Engineer: The target is a MarR-family transcriptional regulator from Andreprevotia: MDMKKPDFTQRFGFLVNDVARLHGRRFDQRVREIGLTRAQCRVLGTLYMRDGQSQAALAELLEQTPMAIARMTDRMEAAGWLRREPHPDDRRIKLLFLNDAAEGALREAMRIGDSVQAEALAGLSDDETSQLLALLQKARTNLAQLERPEYVPPDD

The starting design is a 93-residue minibinder: SVRELRNAFSDAFFATKDREAKEAVFRLYFAYRNGDNEEVREEYRKLAKDAGLEELVKLLFKLLRQSSSEDVGTFFYFMYYNFYNNGFFDFDR

Computed backbone of the complex, before any changes:
């Protein structure tokens, strides 16, 4: 045991951020093996939820510049993930649609997410996993309620 | 097609601003996914119907009949993530 180190692993904020960073890096590594970046997975998921969106809508949702989205979607079109079609009311606007291959790739990205979760939780029993998730949900609820306009912090 | 059903669901879902009613639709989906008993399922169906979301409930059941469990799960993963994590974004903005 390293008895002389400061025990920053008992700091909730540090631990949550570090686990999230490691999880994200592992997910990124795995989806790259199927030809996708995390940002591209987000584009695919957004179009899976609602097909036929403009590049402007995607740029806003992904918090990217129009040029960055145009370059990313150009690469995705060239890779066969999506196609462009003109908007019926304004031909200068292009709407983006998923190709069938993209639905398959998105399913695989979801399975990769499940696999990374299983790696992260390896060695935990089912009860330990359930308790961990329930406790994290409670912490999320505590923080989320502070963002409501009506919330008034306790005087104490 | 299934894509048209997903688009119709998403359009109807984001047209309403009643968050509590939208949550009832998610709870209905999860009740079916988890195999909850019919009383629980009917409770959430009634809540969504009373909030005026009958169209969304119809579309939910069409999706459940016409799509694989995996595909419906993927769809609701993105719907759920968007609903809870992107409060500044909806499709009608």
């Amino acid at each position: 045991m390293d008895m002389k180190k400061p025990d920053f692993t008992q700091r909730f904020g540090f631990l949550v951020n570090d686990v999230a960073r490691l999880h994200g890096r592992r997910f990124d590594q795995r989806v790259r093996e199927i030809g996708l970046t995390r940002a591209q997975c987000r584009v695919l998921g957004t179009l899976y939820m609602r097909d036929g969106q403009s590049q402007a809508a995607l740029a806003e949702l992904l918090e990217q510049t129009p040029m960055a989205i145009a370059r990313m979607t150009d690469r995705m079109e060239a890779a066969g993930w999506l196609r462009r079609e003109p908007h019926p009311d304004d031909r200068r606007i292009k709407l983006l649609f998923l190709n069938d291959a993209a639905e398959g790739a998105l399913r695989e990205a979801m399975r990769i997410g499940d696999s990374v979760q299983a790696e992260a939780l390896a060695g935990l029993s089912d009860d330990e996993t359930s308790q961990l998730l329930a406790l994290l949900q409670k912490a999320r609820t505590n923080l989320a309620q502070l963002e409501r306009p009506e919330y008034v912090p306790p005087d104490d | 097609s299934v894509r048209e059903l997903r688009n119709a669901f998403s359009d109807a879902f984001f047209a309403t601003k009643d968050r509590e009613a939208k949550e009832a639709v998610f709870r209905l989906y999860f009740a079916y996914r988890n195999g909850d008993n019919e009383e629980v399922r009917e409770e959430y169906r009634k809540l969504a119907k009373d909030a005026g979301l009958e169209e969304l409930v119809k579309l939910l059941f069409k999706l459940l009949r016409q799509s694989s469990s995996e595909d419906v799960g993927t769809f609701f993963y993105f719907m759920y993530y968007n609903f809870y994590n992107n409060g500044f974004f909806d499709f009608d903005r």

How does it sit?

Analyst: Every structure and outcome here is a computed prediction, with no binding measurements behind it. The binder's helix 1 forms salt bridges and hydrogen bonds around target Y48 through D51, also reaching D100 and E103. Its helix 5 lays mostly hydrophobic side chains over target G45, Y48, M49, L106 and M110, with acidic residues beside target R107 and R111.

Engineer: Binder F75 rests on target Y48 and M49, and binder M79 on that same methionine. Does F75R/M79T favour binding or disfavour it?

Analyst: It strongly disfavours it in the prediction. The binder finds no reliable placement. Charged and polar replacements probably suit this greasy surface poorly, though neither edit can be blamed alone.

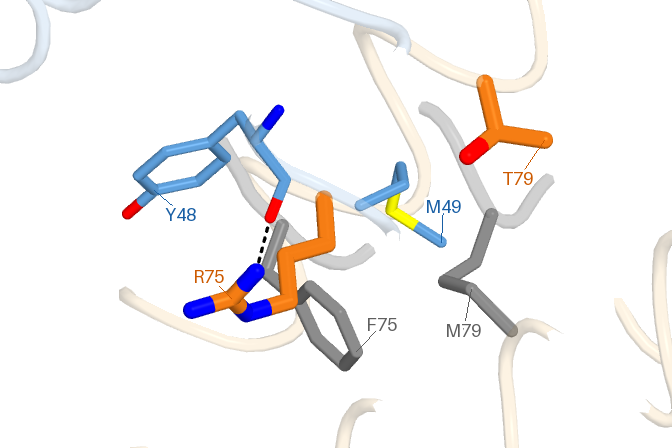
F75R/M79T beside target Y48 and M49, with old side chains gray, new ones orange and target residues blue. The close-ups each come from a single predicted structure, whose polar contacts are dashed; the text counts only contacts that most of the models share.

Engineer: Binder N7 lies against target R50 and D51, hydrogen-bonding to the D51 backbone, while binder R93 has no steady partner. Is N7Y/R93L harmful or helpful?

Analyst: Harmful, by the prediction. Y7 reaches target M49 and still bonds to D51, and L93 meets target A39. But the binder shifts, and its R3 loses links to target D51 and L98. The bulky tyrosine may crowd that corner, though either edit could be responsible.

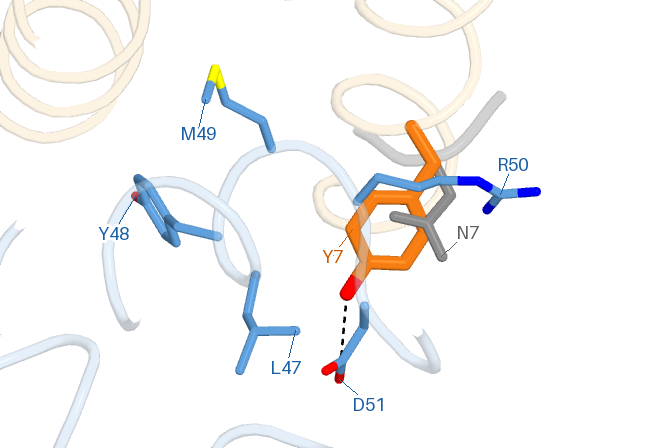
N7Y near target M49, R50 and D51.

Engineer: Binder R6 leans on target Y48, bonds to its backbone and pairs with E103. Binder F78 covers target G45, M49, L106 and M110. Does R6Q/F78Y tighten or loosen the modelled complex?

Analyst: It loosens the modelled complex greatly. Q6 only grazes target Y48 and M49. Y78 bonds to the target's L106 backbone but leaves M49 and M110. Losing the arginine's salt bridge is a plausible cause, but the edits aren't separated.

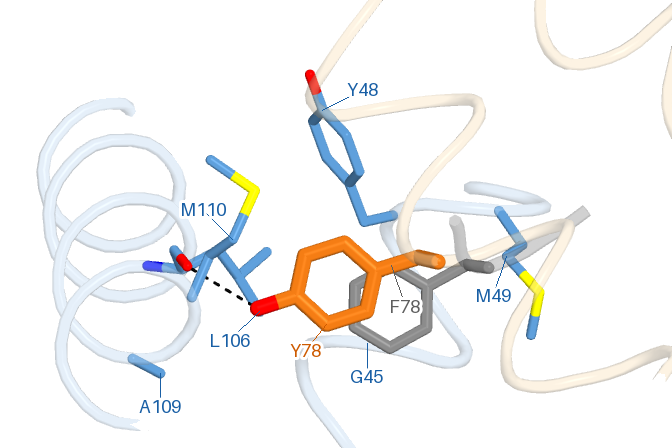
F78Y among target G45, Y48, M49, L106 and M110.

Engineer: Binder R19, in helix 2, has no regular contact with the target. Does R19Y favour binding?

Analyst: It's predicted to disfavour it. The binder moves, and Y19 hydrogen-bonds to target R140 and touches A144. Those gains don't explain the decline.

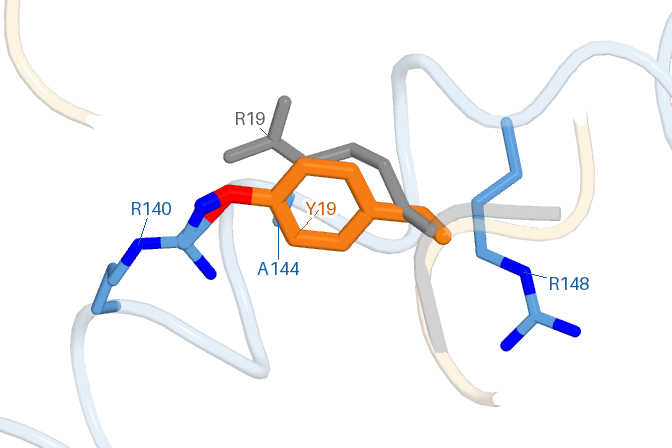
R19Y near target R140, A144 and R148, with the old binder overlaid on the new pose.

Engineer: Binder Y80, in helix 5, also lacks a steady partner. Is Y80D harmful or helpful?

Analyst: Harmful, the model suggests. D80 makes no lasting contact either, but binder F78 slips off target M49 and M110. The tyrosine may support the helix from within the binder.

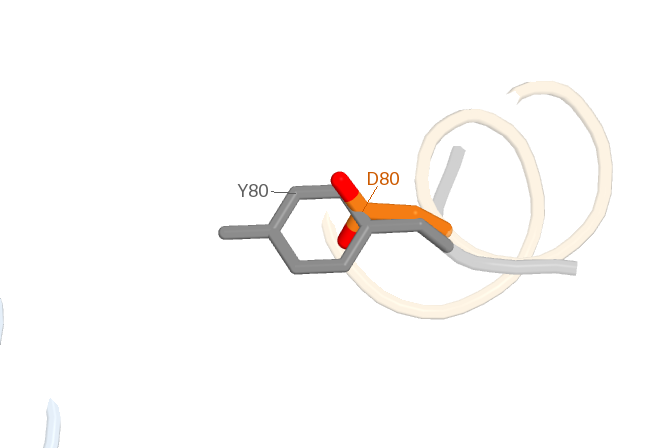
Y80D, with the old binder overlaid on the new pose and no target residue near enough to draw.

Engineer: Back to binder F78, over target G45, M49, L106 and M110. Does F78N tighten or loosen the complex?

Analyst: Neither; the predicted strength is about the same, so the start remains the best design so far. N78 retains only target G45 and M49. The binder resettles with its Y81 against target R42, which may compensate.

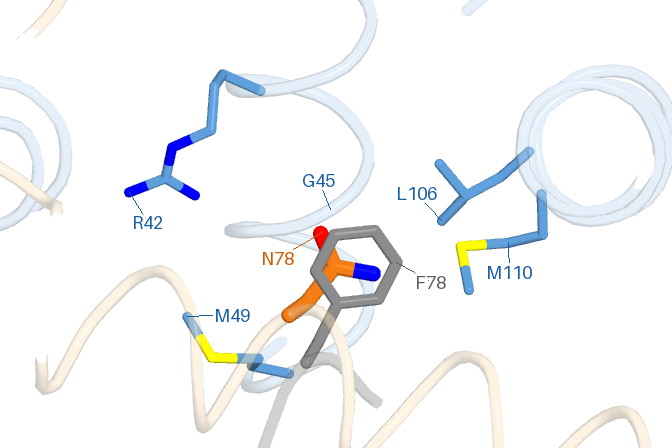
F78N near target R42, G45, M49, L106 and M110.

Engineer: Binder E70 lies along target R107 and forms a salt bridge with R111. Does E70D favour binding or disfavour it?

Analyst: Disfavours it, in the model. D70 loses the bridge and merely brushes target R107. The charge is unchanged, so the shorter reach is the likely problem.

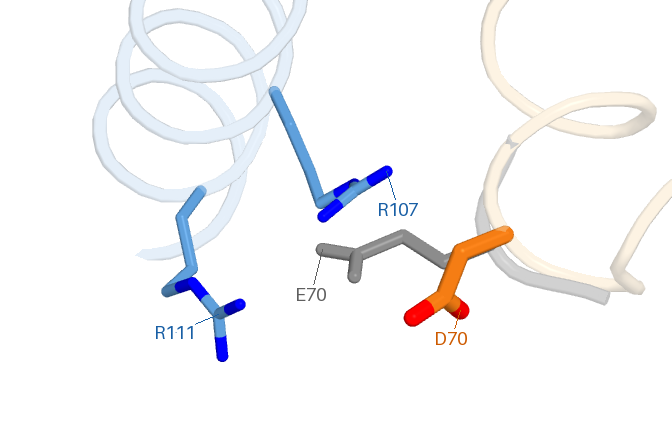
E70D beside target R107 and R111.

Engineer: Binder D71 pairs with target R107, and its backbone bonds to target Y48. F78 covers the hydrophobic patch as before. Is D71E/F78L harmful or helpful?

Analyst: Neither, as predicted, and it isn't kept. E71 holds the backbone bond but trades its salt bridge for proximity to the target's like-charged E103. L78 sits on target G45, Y48 and M49. Binder E70 takes over the pairing with R107, perhaps offsetting the loss.

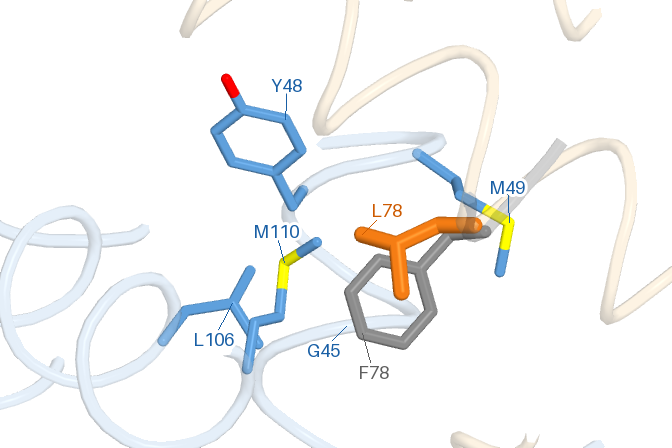
F78L among target G45, Y48, M49, L106 and M110.

Engineer: Binder N85, further along helix 5, has no consistent target contact. Does N85K tighten or loosen the complex?

Analyst: It tightens the modelled complex and gives the best design so far, so it carries forward. K85 hydrogen-bonds to the backbone of target L61, probably thanks to lysine's length. As the binder shifts, its Y81 and N82 bond to target R42 and T46 respectively, while its F78 leaves M49.

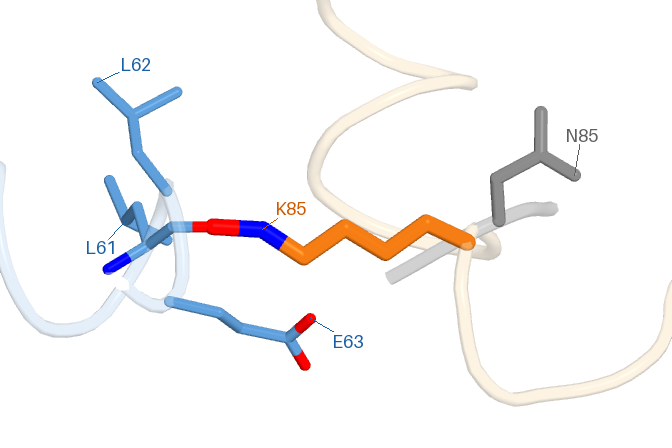
N85K near target L61, L62 and E63.

Engineer: With K85 in place, binder F78 touches target G45, L106 and M110. Does F78N favour binding or disfavour it here?

Analyst: This time it's predicted to disfavour it. N78 touches only target G45, and binder N82 loses its bond to target T46. Earlier the binder could apparently resettle to compensate; this pose seems to depend more on the ring.

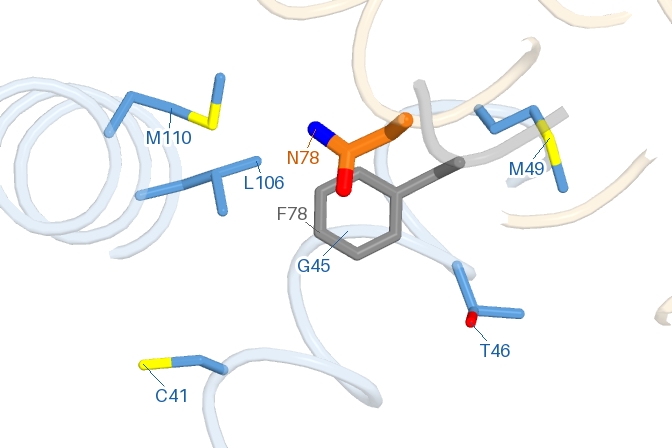
F78N near target G45, T46, M49, L106 and M110.

Engineer: Alongside that same F78, binder Y81 lies against target R42 and hydrogen-bonds to it. Is F78W/Y81W harmful or helpful?

Analyst: Harmful, according to the prediction. W78 adds target C41, A109 and a bond to the L106 backbone, but leaves M110. W81 stays against target R42 without the hydrogen bond. The larger rings may fit less well, though their effects can't be separated.

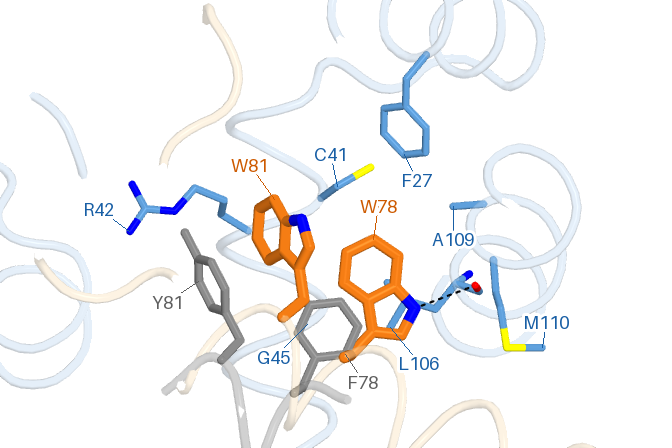
F78W/Y81W near target C41, R42, G45, L106, A109 and M110.

Engineer: Binder Y77 rests on target M110. Does Y77R tighten or loosen the complex?

Analyst: It loosens it sharply in the model. R77 still touches target M110 and gains a salt bridge with D114, but binder T74 comes away from target L106 and M110. The new bridge seemingly cannot replace the packing that the ring supports.

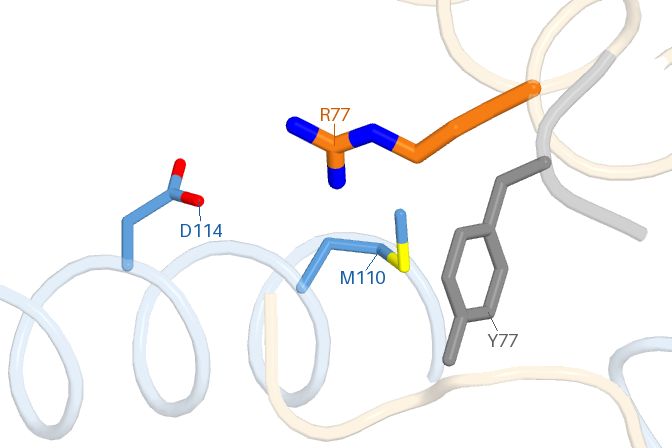
Y77R beside target M110 and D114.

Engineer: Binder T74 sits on target Y48, L106 and M110, while D92, in a binder loop, has no settled partner. Does T74I/D92R favour binding or disfavour it?

Analyst: Favours it, the model says, and both edits join N85K in the best design so far. I74 keeps those contacts and adds target R107, while R92 only skims target E60. The bonds to target R42 and T46 disappear. Isoleucine plausibly suits this hydrophobic spot better than threonine, but neither edit is tested alone.

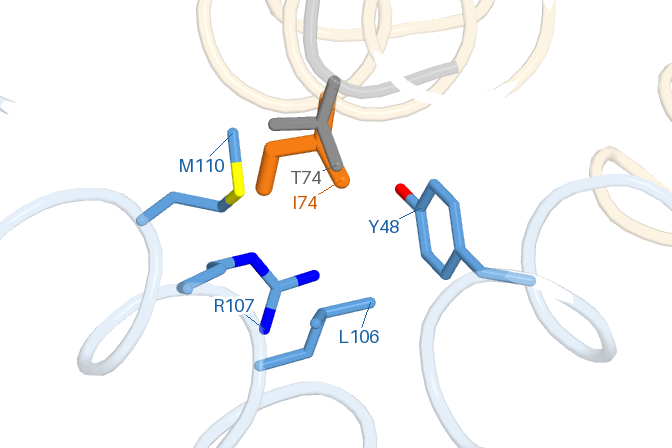
T74I among target Y48, L106, R107 and M110.

Engineer: Binder R3 forms salt bridges with target D51, D100 and E103 and bonds to the L98 backbone, despite target R83 nearby. Binder N7 still holds target R50 and D51. Is R3Y/N7F harmful or helpful?

Analyst: Very harmful, by the prediction. No dependable binding arrangement emerges. Aromatic rings cannot reproduce that charged network, a likely explanation for the pair's effect.

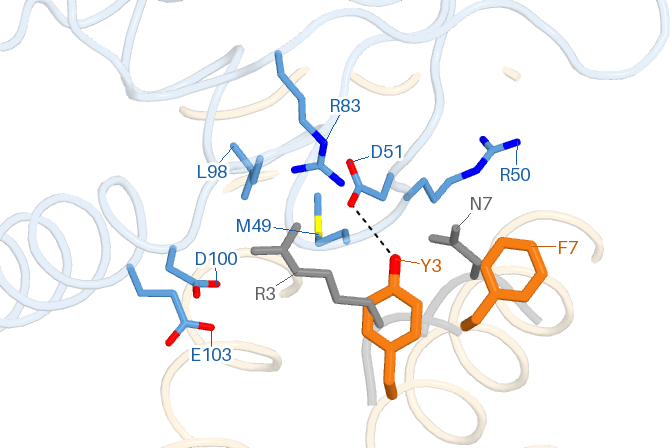
R3Y/N7F near target R50, D51, R83, L98, D100 and E103.

Engineer: Take binder N7 alone, lying against target R50 and D51 and bonded to the latter's backbone. Does N7S tighten or loosen the complex?

Analyst: It loosens the predicted complex. S7 preserves the backbone bond but loses the packing. Asparagine seems to offer both the right size and a hydrogen bond.

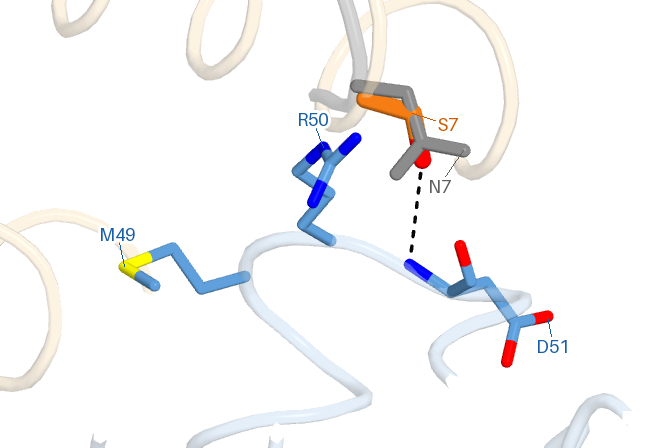
N7S beside target M49, R50 and D51.

Engineer: Binder R6 grips target Y48 through packing and hydrogen bonds, and pairs with E103. Binder E70 pairs with target R111. Does R6V/E70W favour binding or disfavour it?

Analyst: It heavily disfavours it in the model, leaving no trustworthy pose. Neither replacement can form a salt bridge, which probably matters, though their shares are unknown.

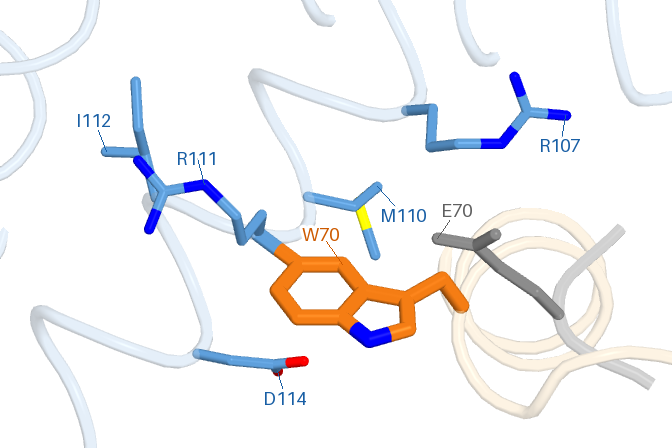
E70W near target R107, M110, R111 and D114.

Engineer: Which design comes out best overall?

Analyst: The one carrying T74I/N85K/D92R, predicted to bind far better than the start: SVRELRNAFSDAFFATKDREAKEAVFRLYFAYRNGDNEEVREEYRKLAKDAGLEELVKLLFKLLRQSSSEDVGIFFYFMYYNFYKNGFFDFRR

Its interface is modelled confidently. Binder F14 now touches target M49 and binder F91 touches target L61, although neither K85 nor R92 keeps a firm contact.

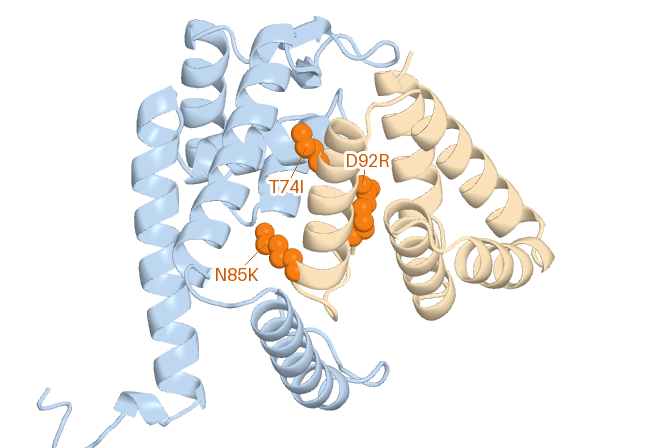
The final complex, with the target pale blue, the binder pale orange and side chains that differ from the start as orange spheres.

Engineer: So what does this target want from a binder?

Analyst: The predictions favour a hydrophobic centre with charged flanks. On helix 1, that means arginines at 3 and 6 facing the target's acidic D51, D100 and E103, and asparagine at 7. On helix 5, they favour I74, F75, Y77, F78 and M79 over the target's Y48, M49, L106 and M110, with acids at 70 and 71 for target R111 and R107. Position 70 appears to need glutamate's length. Lysine is favoured at 85, and R92 comes along with I74. The evidence for 3, 6, 74, 75, 79 and 92 comes only from paired edits.

The predictions argue against shortening 7 or 70, removing the helix 1 arginines, or putting charge at 75, 77 or 80. Position 78 tolerates smaller residues in the starting pose, but no replacement improves on phenylalanine. A new hydrogen bond or salt bridge is no guarantee of better predicted binding, especially when existing packing is lost.